Side-chain swaps in an antibody against a pRiA4b Orf3-like protein

How does an antibody fit a surface that mixes charged groups, which are costly to pull out of water, with aromatic and aliphatic side chains that need close packing? That is the problem posed by this site of loops and helices on the plasmid pRiA4b Orf3-like domain-containing protein from Alphaproteobacteria.

Target sequence: MTADALVILRIELLHTEPLVWRRVAVRGTTSLAALHKIIQAAMGWLDYHLWEFEVEGATYGLPDPDGMDWGRTIKRASTIKLQKLLDAGVETFGYVYDMGDNWEHQIIIERVEAAQPDQPYPQFLGGERRCPPEDCGGVPGYYDFLDDIAEPDKGRGSKKKKEALDWYGGPYDPDDIDEEQIRITLKRIANASRMKKAVNP

Starting antibody Fv: VH: QVQLVQSGAEVKKPGASVKVSCKAFGYNFTRHVLHWVRQAPGQGLEWVGWINPKEGTTNYAQKFQGRVTMTRDTSISTAYMELSRLRSDDTAVYYCARHNHRYNAFDIWGQGTMVTVSS VL: DIQMTQSPSSVSASVGDRVTIACRASESISKNLNWYQQRPGKAPQLLIYAASSLYSGVPSRFSGSGSGTDFTLTINSLQPEDFATYYCQQIDLGIATFGGGTKLEIK

All structures and outcomes here are computed predictions, and none has been tested experimentally. Numbering runs sequentially along each chain. Antibody residues are marked heavy-chain or light-chain, and the rest belong to the target. Each mutant is built on the running best, initially the starting design, and compared with it.

Mutant 1. For light-chain Asn32Trp/Gly94Asp, the predicted result is a large loss of binding. Light-chain Asn32, in CDR-L1, only grazes Gln181, and light-chain Gly94, in CDR-L3, just reaches Leu46 and Tyr48. The mutant cannot be placed reliably on the target, so its contacts are unknown. Added bulk or charge may be responsible, but neither swap can be singled out.

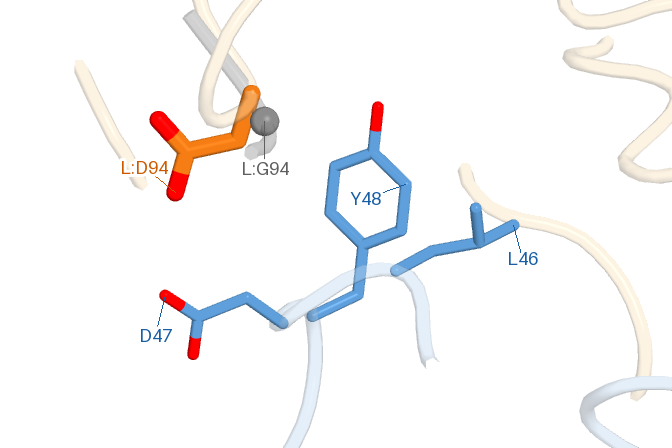
Light-chain Gly94Asp near Leu46, Asp47 and Tyr48, with the old side chain gray, the new one orange and target residues blue. Here and below, any dashes link polar atoms that lie close in one sampled model; the text goes by what most predictions agree on, which may be fewer bonds.

Mutant 2. In this model, light-chain Gly94Tyr appears to leave the antibody far worse at binding. Glycine's slight contact with Leu46 and Tyr48 gives way to an uncertain pose. A plausible reading is that CDR-L3 runs too close to the target to fit a ring here: sparse contact need not mean spare room.

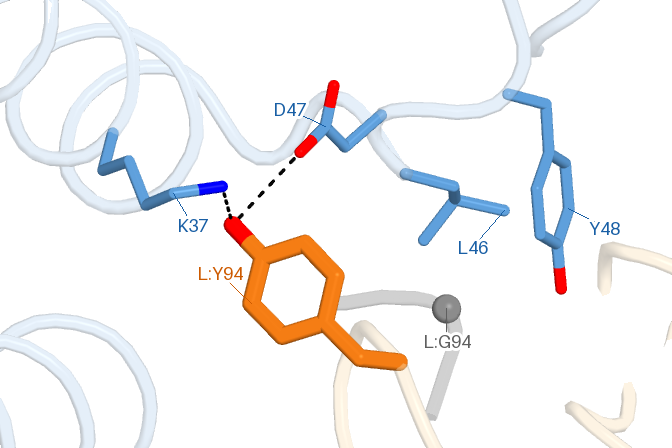
Light-chain Gly94Tyr beside Lys37, Leu46, Asp47 and Tyr48.

Mutant 3. The model estimates that heavy-chain Arg31Trp/light-chain Ile91Leu diminishes binding. Heavy-chain Arg31, in CDR-H1, hydrogen-bonds to the Asp135 backbone and rests against Asp135 and Trp167, while light-chain Ile91, in CDR-L3, brushes Tyr48. No dependable mutant structure emerges. Tryptophan may suit this acidic neighbourhood less well than a flexible, positive arginine, though the light-chain swap could also contribute.

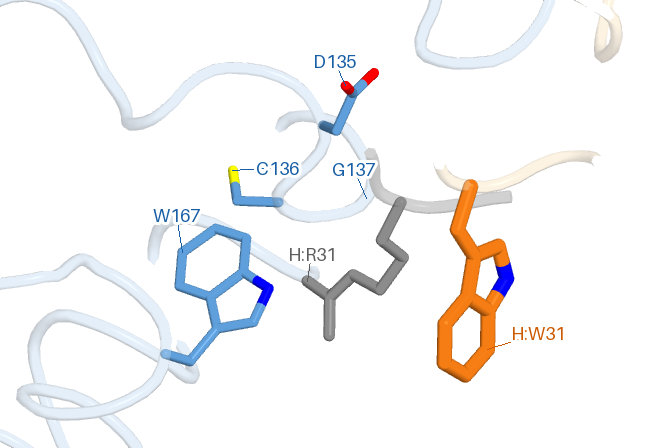
Heavy-chain Arg31Trp with Asp135, Cys136 and Trp167.

Mutant 4. The light-chain Ile91Tyr swap reduces predicted affinity. Isoleucine makes only marginal contact with Tyr48, and the model cannot settle where the tyrosine mutant sits. The ring might crowd neighbouring loops, but the contacts do not explain the loss.

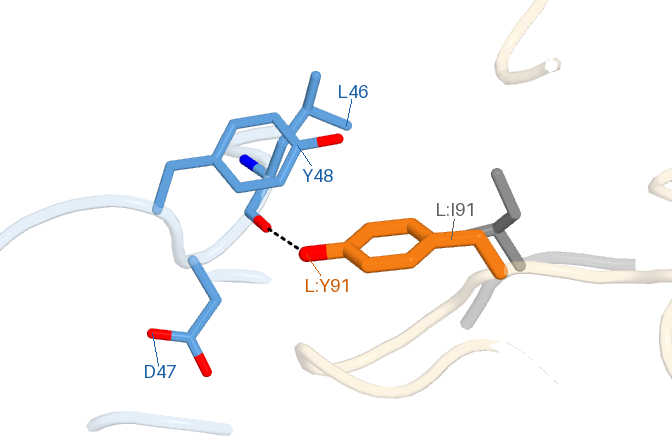
Light-chain Ile91Tyr near Leu46, Asp47 and Tyr48.

Mutant 5. Binding after heavy-chain Asn52Gly/light-chain Leu93Asn is predicted to be much weaker. Heavy-chain Asn52, in CDR-H2, hydrogen-bonds to His49 and the Tyr48 backbone, and light-chain Leu93, in CDR-L3, lies against Asp47 and Thr185. The new arrangement is unresolved, but glycine has no side chain to make those bonds, and asparagine offers less nonpolar surface than leucine. Either change could be costly.

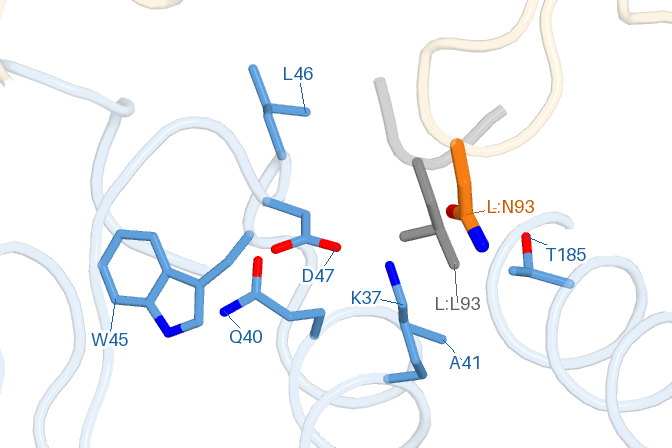
Light-chain Leu93Asn among Gln40, Asp47 and Thr185.

Mutant 6. For light-chain Leu93Ile alone, the computed result is a loss of binding relative to the running best. Leucine's packing against Asp47 and Thr185 has no trustworthy counterpart in the mutant. Since the two residues are isomers, shape probably matters: isoleucine branches closer to the backbone.

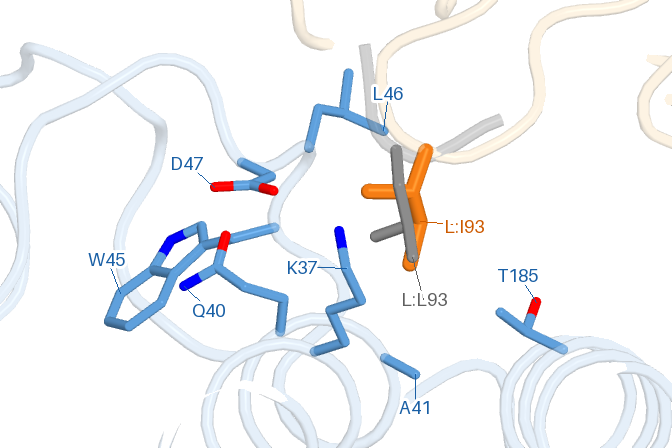
Light-chain Leu93Ile among Gln40, Asp47 and Thr185.

Mutant 7. In this model, light-chain Gly94Ala appears to leave binding about as it was. The new methyl group rests against Tyr48, which glycine hardly reaches, without evident benefit. Taken with the aspartate and tyrosine mutants, this suggests room for only a small residue. The starting design remains the running best.

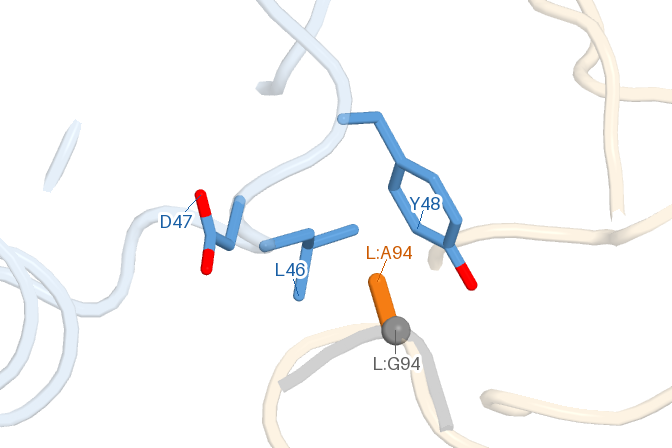
Light-chain Gly94Ala beside Leu46, Asp47 and Tyr48.

Mutant 8. The model estimates that light-chain Asp92Glu boosts binding. In CDR-L3, aspartate already packs against Arg188 and forms a salt bridge with it. Glutamate keeps both interactions and adds packing and a hydrogen bond with Thr185, presumably because its extra methylene extends its reach on this helix. Heavy-chain His99 loses its hydrogen bond to Tyr48, yet the mutant becomes the running best.

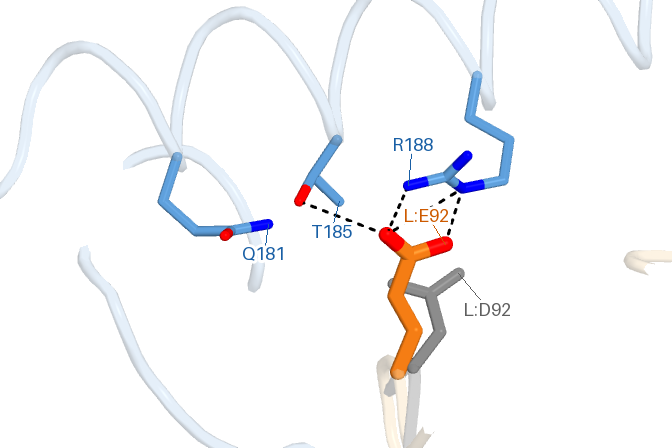
Light-chain Asp92Glu with Gln181, Thr185 and Arg188.

Mutant 9. The heavy-chain Lys54Arg/light-chain Leu93Ile pair sharply reduces predicted affinity. In CDR-H2, lysine forms salt bridges with Asp98, Asp101 and Asp135, whereas arginine bridges only to Asp98 and hydrogen-bonds to His49. Isoleucine retains Asp47 and Thr185 but drops the Gln40 contact that leucine makes in the running best, and heavy-chain His35 lets go of Tyr48. Lysine's compact charge may fit the acidic cluster better, although the isoleucine swap is already unfavourable alone.

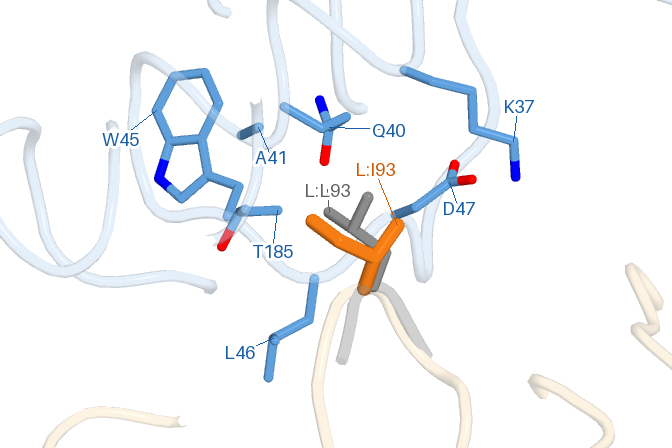
Light-chain Leu93Ile near Lys37, Gln40, Asp47 and Thr185.

Mutant 10. For heavy-chain His101Ile/light-chain Glu92Asp, the modelled result is a large loss of binding. Beforehand, heavy-chain His101 in CDR-H3 leans on Leu46, and light-chain Glu92 holds Thr185 and Arg188. Afterwards, the complex is too uncertain to read. Undoing the glutamate gain probably contributes, but the histidine swap's share is unknown.

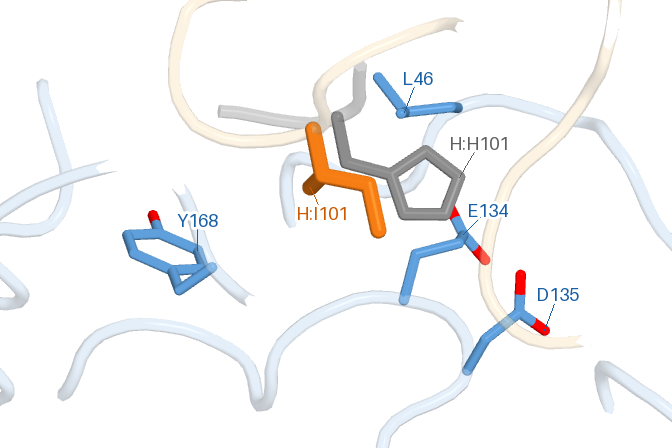
Heavy-chain His101Ile with Leu46, Glu134, Asp135 and Tyr168.

Mutant 11. In this model, heavy-chain Thr57Asn appears to make the antibody better at binding. In the running best, this CDR-H2 threonine only packs against Leu50. Asparagine keeps that contact and restores a hydrogen bond to the Tyr48 backbone seen in the starting design, perhaps because its amide reaches farther. Heavy-chain Glu55 also gains a bond to the Met99 backbone, while heavy-chain Arg102 slips off Tyr168. The swap is carried forward.

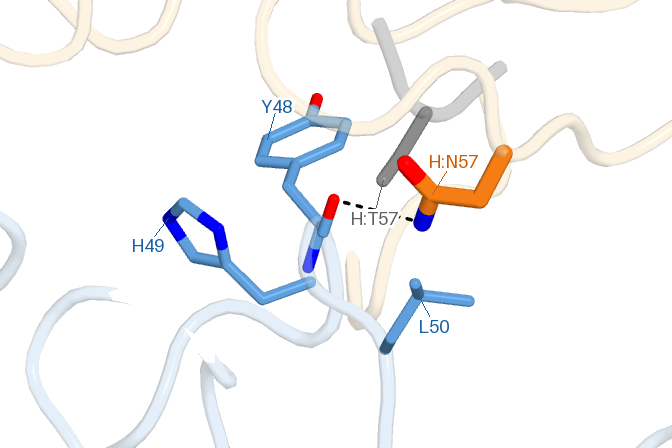
Heavy-chain Thr57Asn beside Tyr48, His49 and Leu50.

Mutant 12. The model estimates that heavy-chain Glu55Asp greatly diminishes binding. Despite the like charge of nearby Asp98, this CDR-H2 glutamate nestles against His49 and Leu50 and hydrogen-bonds to His49 and the backbones of Leu50 and Met99. Aspartate keeps only the His49 bond and seems too short for the rest. Heavy-chain His35 also loses its bond to Tyr48, and new contacts between heavy-chain Asn57 and His49 do not compensate.

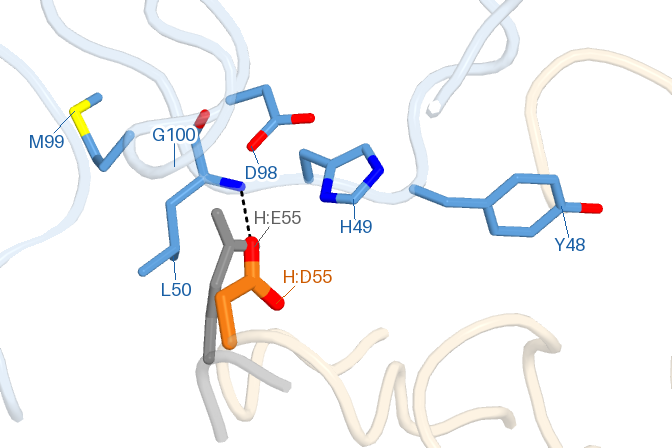
Heavy-chain Glu55Asp with His49, Leu50, Asp98 and Met99.

Mutant 13. The heavy-chain Arg102Gly/light-chain Ser30Gly pair greatly enhances predicted affinity. In CDR-H3, arginine rests on Gly169, whereas glycine makes a backbone-to-backbone hydrogen bond with Tyr168. Around it, heavy-chain Asn100 gains a bond to the Trp167 backbone, heavy-chain His101 meets Tyr168 and heavy-chain Tyr103 meets Gly169. Light-chain position 30, in CDR-L1, only skims Gln181 and Ile184 either way, and light-chain Leu93 loses its Asp47 contact. Glycine may let CDR-H3 settle closer, but neither swap is tested alone. Both enter the running best.

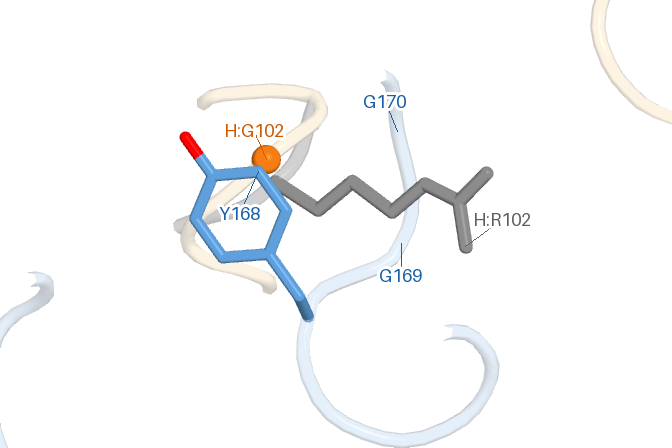
Heavy-chain Arg102Gly near Tyr168, Gly169 and Gly170, with the old binder laid onto the new pose.

Mutant 14. Binding after heavy-chain His101Gly is predicted to be about the same. Histidine hydrogen-bonds to the Glu134 backbone and contacts Glu134, Trp167 and Tyr168, while glycine scarcely reaches Tyr168. A new bond from heavy-chain Tyr103 to the Gly169 backbone may offset the loss. The running best keeps histidine.

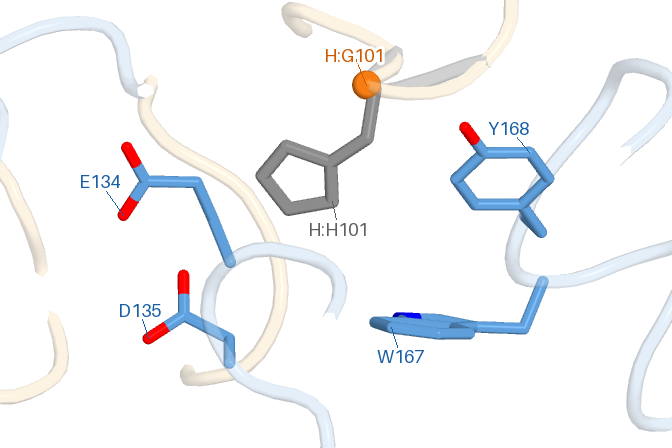
Heavy-chain His101Gly with Glu134, Trp167 and Tyr168.

Mutant 15. For light-chain Ile29Val, computed binding is roughly on a par with the running best. Either residue at this CDR-L1 position hydrogen-bonds to Gln181 through its own backbone, which probably explains why trimming the side chain matters little. Isoleucine stays.

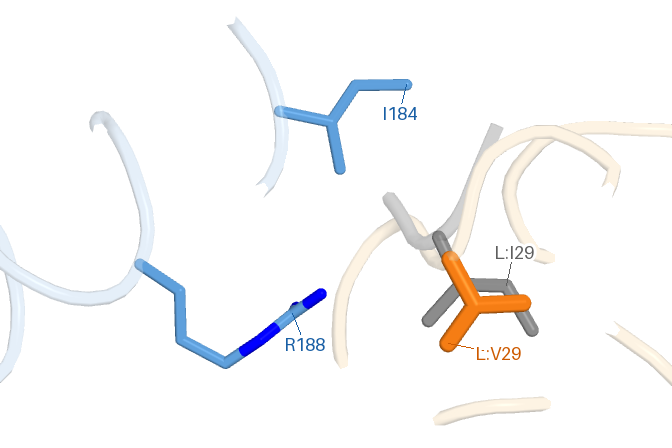
Light-chain Ile29Val near Ile184 and Arg188.

Mutant 16. In this model, heavy-chain Asn57Trp/light-chain Leu93Phe appears to leave binding little changed. Phenylalanine extends leucine's packing on Gln40 and Thr185 to Lys37, Ala41, Asp47 and Ile189. Tryptophan lies against His49 and Leu50 but lacks asparagine's bond to the Tyr48 backbone, and heavy-chain Glu55 loses its hold on Leu50 and Met99. Gains and losses may cancel. Neither swap is kept.

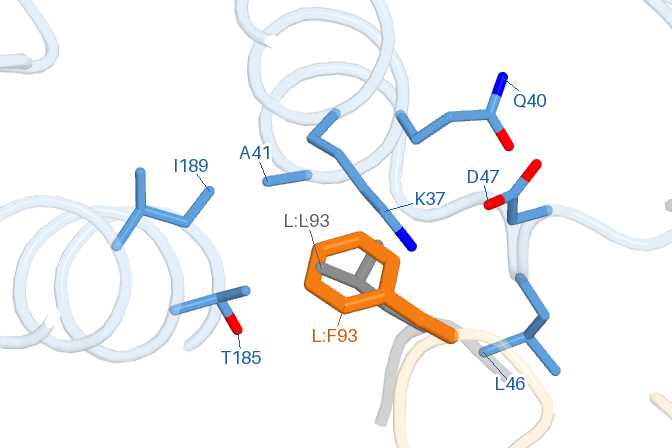
Light-chain Leu93Phe among Lys37, Gln40, Ala41, Asp47, Thr185 and Ile189.

The overall best is mutant 13, which carries heavy-chain Thr57Asn/Arg102Gly and light-chain Ser30Gly/Asp92Glu and is predicted to bind far better than the start.

Final sequence: VH: QVQLVQSGAEVKKPGASVKVSCKAFGYNFTRHVLHWVRQAPGQGLEWVGWINPKEGNTNYAQKFQGRVTMTRDTSISTAYMELSRLRSDDTAVYYCARHNHGYNAFDIWGQGTMVTVSS VL: DIQMTQSPSSVSASVGDRVTIACRASESIGKNLNWYQQRPGKAPQLLIYAASSLYSGVPSRFSGSGSGTDFTLTINSLQPEDFATYYCQQIELGIATFGGGTKLEIK

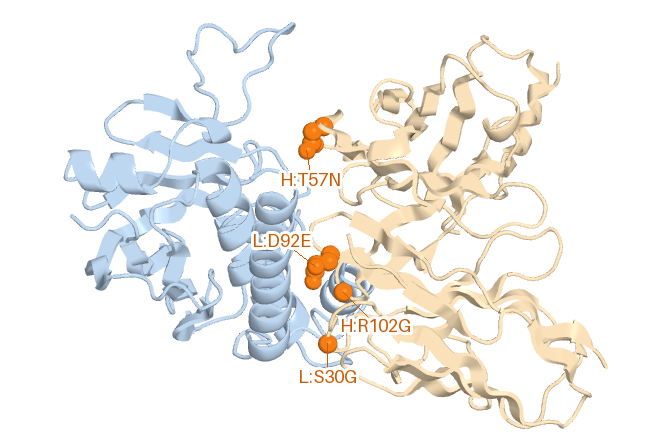
The final complex, with the target pale blue, the binder pale orange and side chains that differ from the start as orange spheres.

The predictions favour a binder that surrounds Tyr48 with heavy-chain Val33, His35, Trp50 and His99, and meets the neighbouring loops with polar groups of suitable reach. That means asparagines at heavy-chain 52 and 57, glutamate rather than aspartate at heavy-chain 55, and probably lysine at heavy-chain 54 for the aspartate cluster. Beside Trp167 and Tyr168 they favour close backbone contact, seen with glycine at heavy-chain 102 together with glycine at light-chain 30. The helix bearing Thr185 and Arg188 prefers glutamate at light-chain 92 and leucine over isoleucine at light-chain 93. The predictions also argue for keeping light-chain 94 small, avoiding tyrosine at light-chain 91 and, on the less direct evidence of paired swaps, preserving the hydrogen bonds of heavy-chain Arg31 and Asn52.